Client: The target is bacterial arsenate reductase (glutaredoxin): MPTIEIIHNPRCSKSRAALELLNKKGLSPEVTEYMKNPLSAAQLEQISHKLGLKPSQFVRQGEYSKLGIEIAGSEEGILKQMVEYPILIERPIVIKGDKARLGRPTESILEII

The starting antibody Fv is: VH: EVQLQQSGPGLVKPSQTLSLTCAISGDSISSKRSAWNWIRQSPSRGLEWLGRTDYDEFWLNDYAVSVKSRITINPDTSKNQFSLQLNSVTPEDTAVYYCAREFSENEDDGDFIGLDVWGQGTMVTVSS VL: QAVVTQPASVSGSPGQSITISCTGTSSDVRYLDFVSWYQQHPGKAPKLIIYEVTKRASGISYRFSGSKSGNTASLTISGLQAEDEANYYCSSQLSDISFGGGTKVTVL

In silico complex, binder last:
Amino acid sequence: MPTIEIIHNPRCSKSRAALELLNKKGLSPEVTEYMKNPLSAAQLEQISHKLGLKPSQFVRQGEYSKLGIEIAGSEEGILKQMVEYPILIERPIVIKGDKARLGRPTESILEII
Amino acid sequence: EVQLQQSGPGLVKPSQTLSLTCAISGDSISSKRSAWNWIRQSPSRGLEWLGRTDYDEFWLNDYAVSVKSRITINPDTSKNQFSLQLNSVTPEDTAVYYCAREFSENEDDGDFIGLDVWGQGTMVTVSS
Amino acid sequence: QAVVTQPASVSGSPGQSITISCTGTSSDVRYLDFVSWYQQHPGKAPKLIIYEVTKRASGISYRFSGSKSGNTASLTISGLQAEDEANYYCSSQLSDISFGGGTKVTVL
Repeated sequence: MPTIEIIHNPRCSKSRAALELLNKKGLSPEVTEYMKNPLSAAQLEQISHKLGLKPSQFVRQGEYSKLGIEIAGSEEGILKQMVEYPILIERPIVIKGDKARLGRPTESILEII
Repeated sequence: EVQLQQSGPGLVKPSQTLSLTCAISGDSISSKRSAWNWIRQSPSRGLEWLGRTDYDEFWLNDYAVSVKSRITINPDTSKNQFSLQLNSVTPEDTAVYYCAREFSENEDDGDFIGLDVWGQGTMVTVSS
Repeated sequence: QAVVTQPASVSGSPGQSITISCTGTSSDVRYLDFVSWYQQHPGKAPKLIIYEVTKRASGISYRFSGSKSGNTASLTISGLQAEDEANYYCSSQLSDISFGGGTKVTVL
């Protein structure tokens, strides 16, 4: 079976709820704390593909004002901003094989596990 | 007005379990806008976050790496309280222990952003 | 270590402005994106002053302000008063909550 990975921020209750759901299912996900171990552009491109979402569709737009920066005018630019400012990445993201889901709502991750 | 009232013994022998309780008034332990934390303070280590519990579809926990193997934080919804249990204590666990509420401005986002209400503190001494 | 550092002490005269620094020990400036500041008088619990770098907690005087630049967050107390004499702690939250070592403010 493919390894299950969670792109995780323990500061976020939605991210912790997804991890708890995986644990209750008896799964042992690989936990990636992307705020401490930032994702590369290549990793984010793969995540975007697996989600079936463009960067603009999983960027946390509300965080731009807190950072004092403006959202880029292109998908490539937004992805580069996610590399520089990992707080901009929506979380959690659960990955299994070539598929991924945002855990918003938490139950959405059940679609791929 | 949210208030936190602590209780528990102030003296614990080495190798035993430290056990404290924090009673909540003015807020619900199940509020999605609140997370319930334990922090301790000693002269040698300053302020040290120990962990939190909160509710978002499940009861959730998050523990500091330094104590993860020894700590349990439990909610009690019927009493609107939460507890700290710290196993196998040593004199290095001597500190003033605080409970504190961490608040969120947006329950849909899930981020907690500050410790805005603190209990009065409980001095706990670990000594034979 | 995801740790921040603070000067051990800062002093000022009544009416002056003072600034307390909170410097990240890592090259990763993201530890300073969500800095909080706490005031603690002797024998009392800490009290939240500033959260999210610049936002004052409820009931906190406009004399308290927060900012950041580069790898340093700052708490500024303007119009320094005797009751501002306390210990001040910054905290950062990238995943765990980490507190600085504290700064004792002395009002001369």

Consultant: The structures and outcomes here are computed predictions, with no measurements behind them.

Client: Numbering each chain sequentially, with target residues unprefixed, take H:Asp56 to Tyr, L:Gln93 to Phe and L:Leu94 to Ile. Is binding up, down or flat?

Consultant: Flat, by prediction, so the starting design stays. H:Tyr56 lies against Ser13, Lys14 and Ala17 but gives up a hydrogen bond to Ser13 and a salt bridge to Lys14. L:Phe93 still meets Arg11, and L:Ile94 settles against Met35 and Lys36. Added packing may offset the lost polar bonds.

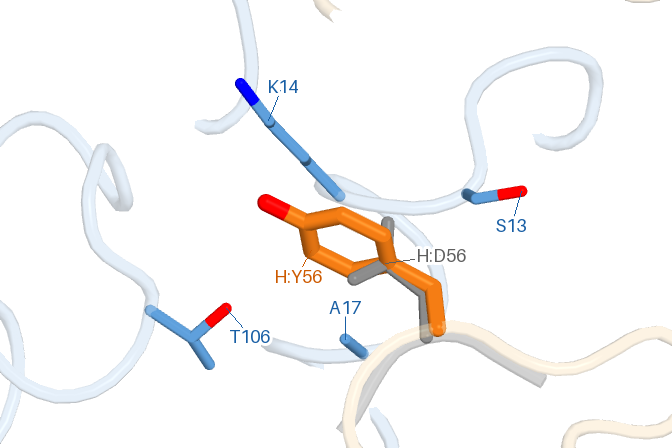
H:Asp56 to Tyr, old side chain gray and new orange, with target Ser13, Lys14 and Ala17 blue. Dashes in these pictures mark polar contacts in a single prediction; the text counts only contacts that most of the models share.

Client: Which way do H:Gly110 to Ser and H:Phe112 to Tyr shift affinity?

Consultant: Downward, as modelled. H:Ser110 still hydrogen-bonds to Ser13, but glycine's backbone-to-backbone bond is gone, as is H:Asp109's bond to Arg104. H:Tyr112 keeps a backbone bond to Arg11. The loop may need glycine's flexibility, though either substitution could be responsible.

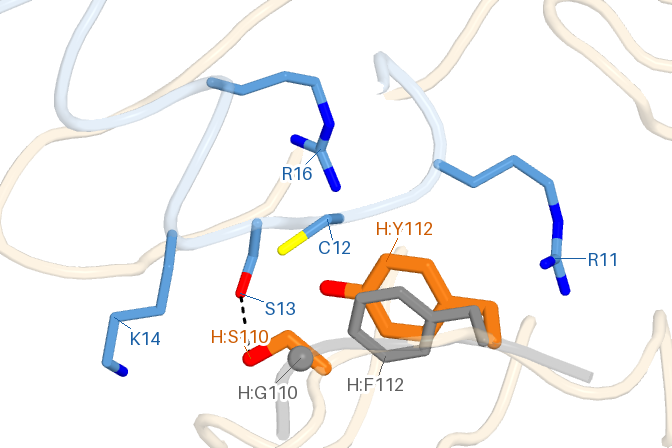
H:Gly110 to Ser and H:Phe112 to Tyr, with target Arg11 and Ser13.

Client: Is L:Leu94 to Ile alone predicted to bind more strongly?

Consultant: No, it appears comparable. Leucine grazes Asn9, Met35 and Lys36, while the similarly hydrophobic isoleucine rests on Met35. The starting design stays.

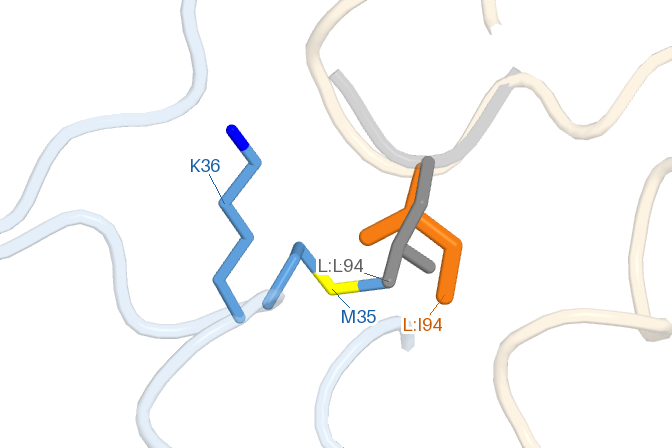
L:Leu94 to Ile, with target Met35 and Lys36.

Client: What is your estimate for H:Asp56 to Glu, L:Leu94 to Ile and L:Asp96 to Tyr?

Consultant: They strengthen predicted binding, giving the best design so far. The longer H:Glu56 keeps aspartate's polar bonds and adds packing against Lys14 and Ala17. L:Tyr96 covers Pro10, where aspartate had no steady partner, and L:Ile94 meets Met35 and Lys36. H:Asp62 also gains a salt bridge to Arg16. Isoleucine alone changed little, so the gain probably involves one or both of the others.

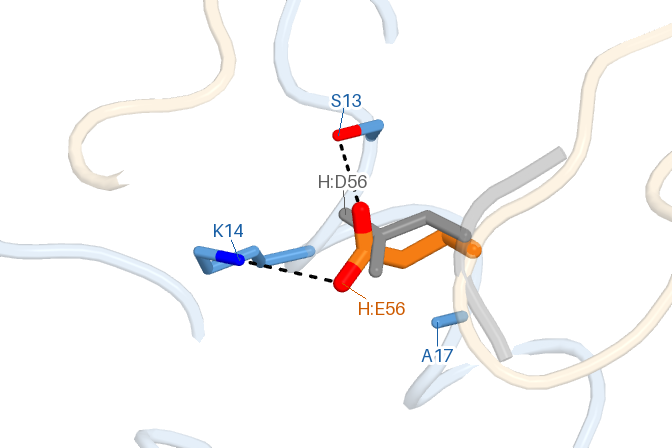
H:Asp56 to Glu, with target Ser13, Lys14 and Ala17.

Client: From that design, H:Asp108 to Asn and H:Phe112 to Ile: up, down or flat?

Consultant: Far down, by prediction. H:Asn108 keeps the backbone bond to Arg104, but H:Ile112 loses phenylalanine's backbone bond with Arg11 and its packing against Ser13. L:Glu52's salt bridges to Arg11 and Lys66 also vanish, suggesting a wider disturbance.

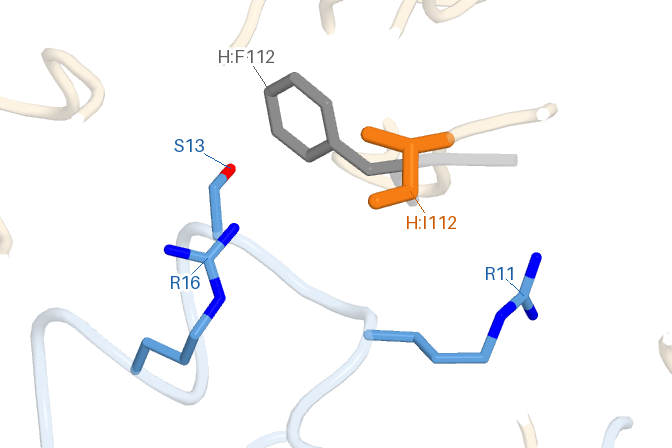
H:Phe112 to Ile, with target Arg11, Ser13 and Arg16.

Client: Predict the direction for H:Asp54 to Glu with H:Asp111 to Ser.

Consultant: Downward; affinity is expected to drop. H:Glu54 preserves the salt bridge to Arg16, whereas neutral H:Ser111 forfeits those to Arg11, Arg60 and Arg91. Removing a charge from that arginine cluster is the likelier cause.

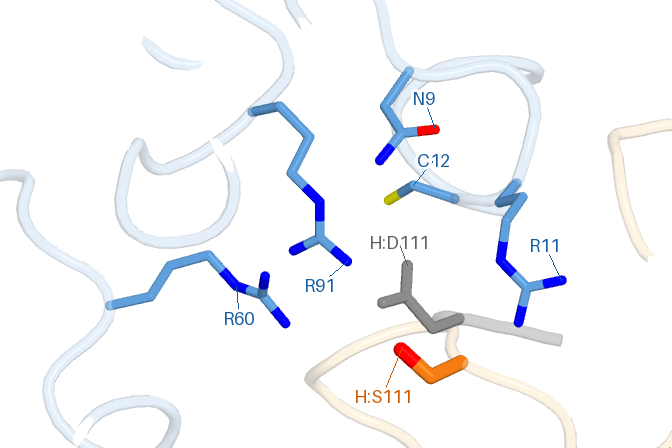
H:Asp111 to Ser, with target Arg11, Arg60 and Arg91.

Client: Does the mutant with H:Asp109 to Met and L:Tyr96 to Ser bind more strongly?

Consultant: No, it is predicted to bind far more weakly. Methionine loses aspartate's salt bridges to Arg60 and Arg91 and its backbone bonds to Arg91 and Arg104, while the small serine lets go of Pro10. Both losses may contribute.

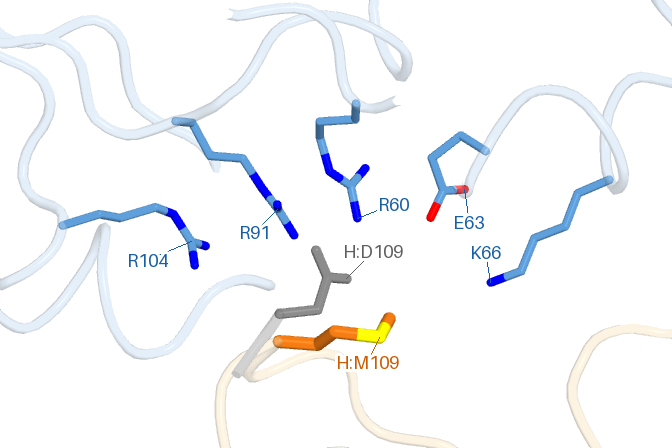
H:Asp109 to Met, with target Arg60, Arg91 and Arg104.

Client: Would H:Asp111 to Glu with L:Gln93 to Trp strengthen, weaken or preserve binding?

Consultant: Weaken it, by this prediction. H:Glu111 keeps the arginine salt bridges, and L:Trp93 presses on Arg11, which glutamine only brushed. However, L:Glu52 loses its bridge to Arg11, and H:Arg52 and L:Tyr96 lose contacts with Pro10. Extra bulk around Arg11 may displace neighbors.

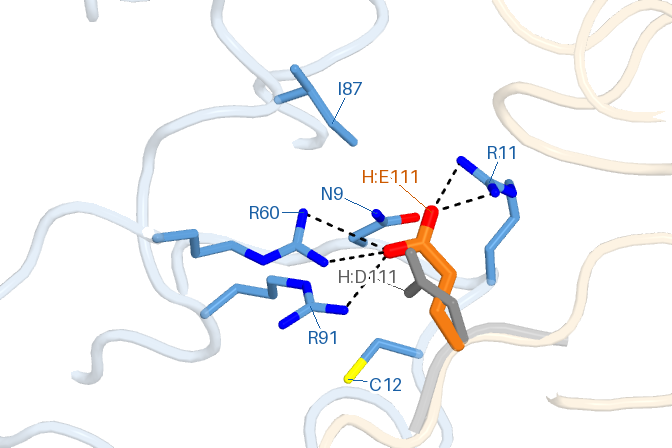
H:Asp111 to Glu, with target Arg11, Arg60 and Arg91.

Client: Up, down or flat after H:Phe112 to Ile alone?

Consultant: Down, as computed. A backbone bond to Arg11 survives, but the Ser13 packing goes, along with H:Asp111's bridge to Arg11. The flat ring may seat this loop better than a branched side chain. The larger drop earlier suggests that H:Asn108 added harm there.

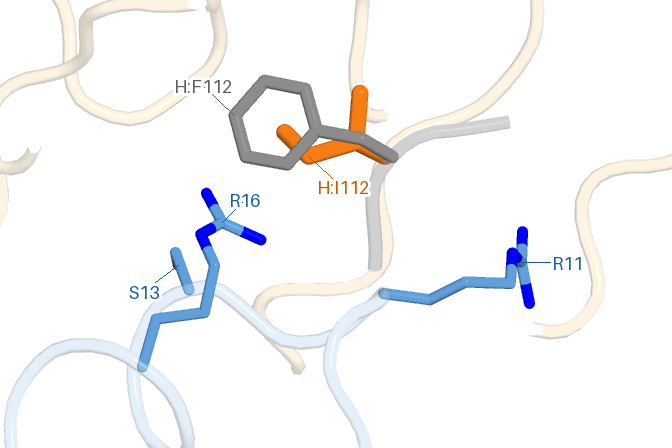
H:Phe112 to Ile alone, with target Arg11, Ser13 and Arg16.

Client: In which direction does H:Glu107 to Pro move affinity?

Consultant: Upward, by prediction, and this mutant becomes the best design so far. Both residues merely skim Lys14, so the contacts don't explain it. Proline might stiffen CDR-H3 in a suitable shape.

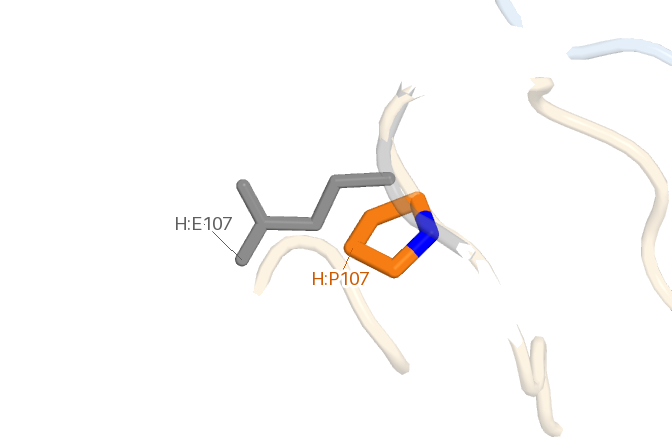
H:Glu107 to Pro, with no target residue near enough to draw.

Client: Is binding stronger on adding H:Glu57 to Asp, L:Phe34 to Tyr and L:Tyr96 to Trp?

Consultant: No, it is modelled as much weaker. The shorter H:Asp57 loses a hydrogen bond to Thr106 yet stays near the target's like-charged Glu107. L:Trp96 loses tyrosine's hold on Pro10, while L:Tyr34 still meets Arg11 and Ile87. No single culprit is isolated.

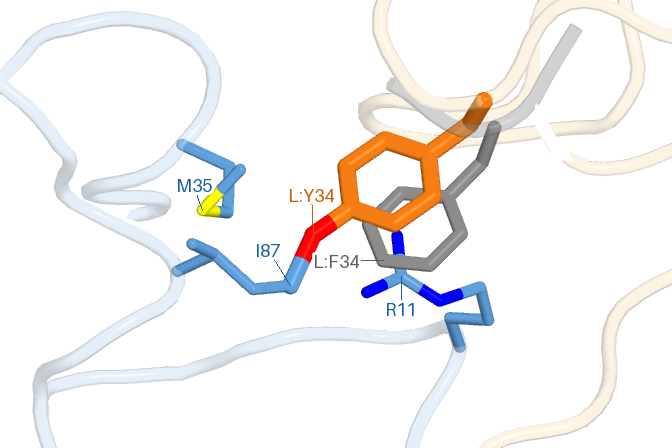
L:Phe34 to Tyr, with target Arg11, Met35 and Ile87.

Client: Your best estimate for H:Ile113 to Leu with L:Lys55 to Glu?

Consultant: Stronger predicted binding, so both join the best design so far. Neither new residue touches the target steadily, and H:Ile113 only grazed Arg11. Replacing L:Lys55 removes a positive charge near Lys66, plausibly easing repulsion, and L:Val29 gains contact with Lys36. The credit can't be divided.

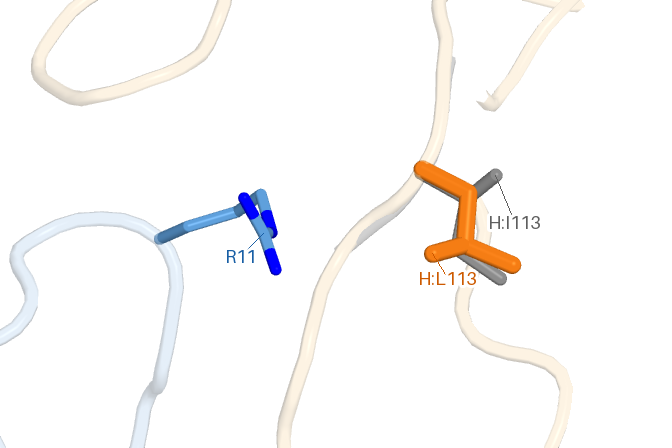
H:Ile113 to Leu, with target Arg11.

Client: L:Phe34 to Trp: up, down or flat?

Consultant: Down, by prediction. Phenylalanine rests on Arg11, and tryptophan also reaches Asn9, Met35 and Ile87. Those added contacts don't explain the drop; perhaps the larger ring fits with strain.

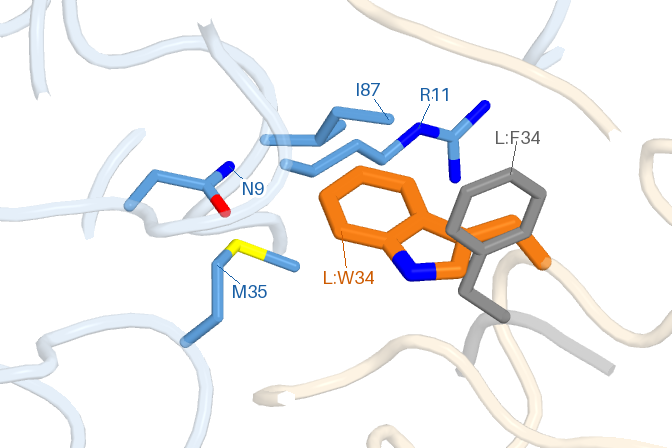
L:Phe34 to Trp, with target Asn9, Arg11, Met35 and Ile87.

Client: Which way does L:Gln93 to Tyr shift affinity?

Consultant: Neither way; computed affinity is about the same. Tyrosine leans on Arg11 more fully than glutamine, without evident benefit, so glutamine stays.

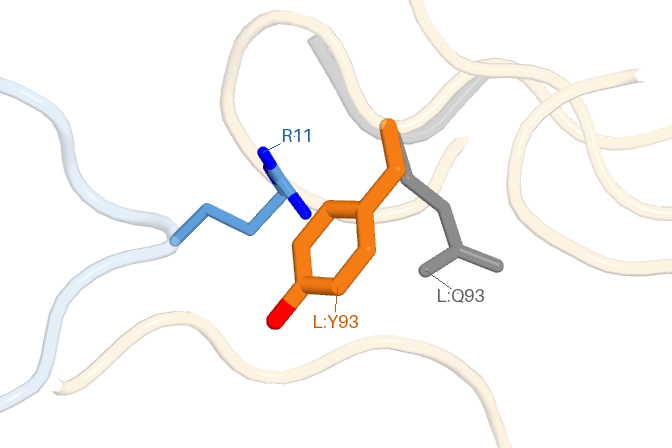
L:Gln93 to Tyr, with target Arg11.

Client: Which design is best overall?

Consultant: The one carrying H:Glu56, H:Pro107, H:Leu113, L:Glu55, L:Ile94 and L:Tyr96. It is predicted to bind far better than the start, with a confidently modelled interface: VH: EVQLQQSGPGLVKPSQTLSLTCAISGDSISSKRSAWNWIRQSPSRGLEWLGRTDYEEFWLNDYAVSVKSRITINPDTSKNQFSLQLNSVTPEDTAVYYCAREFSENPDDGDFLGLDVWGQGTMVTVSS VL: QAVVTQPASVSGSPGQSITISCTGTSSDVRYLDFVSWYQQHPGKAPKLIIYEVTERASGISYRFSGSKSGNTASLTISGLQAEDEANYYCSSQISYISFGGGTKVTVL

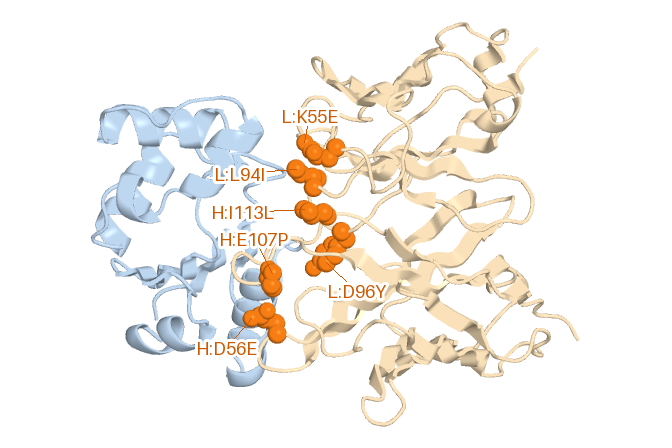
The final complex, target pale blue and binder pale orange, with substituted side chains as orange spheres.

Client: What does this target want from a binder?

Consultant: The predictions favor acidic side chains facing its basic ones: H:Asp109 and H:Asp111 at Arg60 and Arg91, H:Asp54 and H:Asp62 at Arg16, and H:Glu56 at Lys14. In CDR-H3 they favor H:Pro107, with H:Asp108, H:Gly110 and H:Phe112 making backbone bonds to Arg104, Ser13 and Arg11. Hydrophobic packing comes from H:Phe58 and H:Leu60 around Ala17, L:Tyr96 on Pro10 and L:Phe34 on Arg11.

They argue against neutralizing the CDR-H3 aspartates, replacing H:Phe112, enlarging L:Phe34 or keeping a positive charge near Lys66, though several of these lessons rest on combined substitutions. Extra contact alone is a poor guide, since no mutant with an aromatic replacing L:Gln93 improves predicted binding.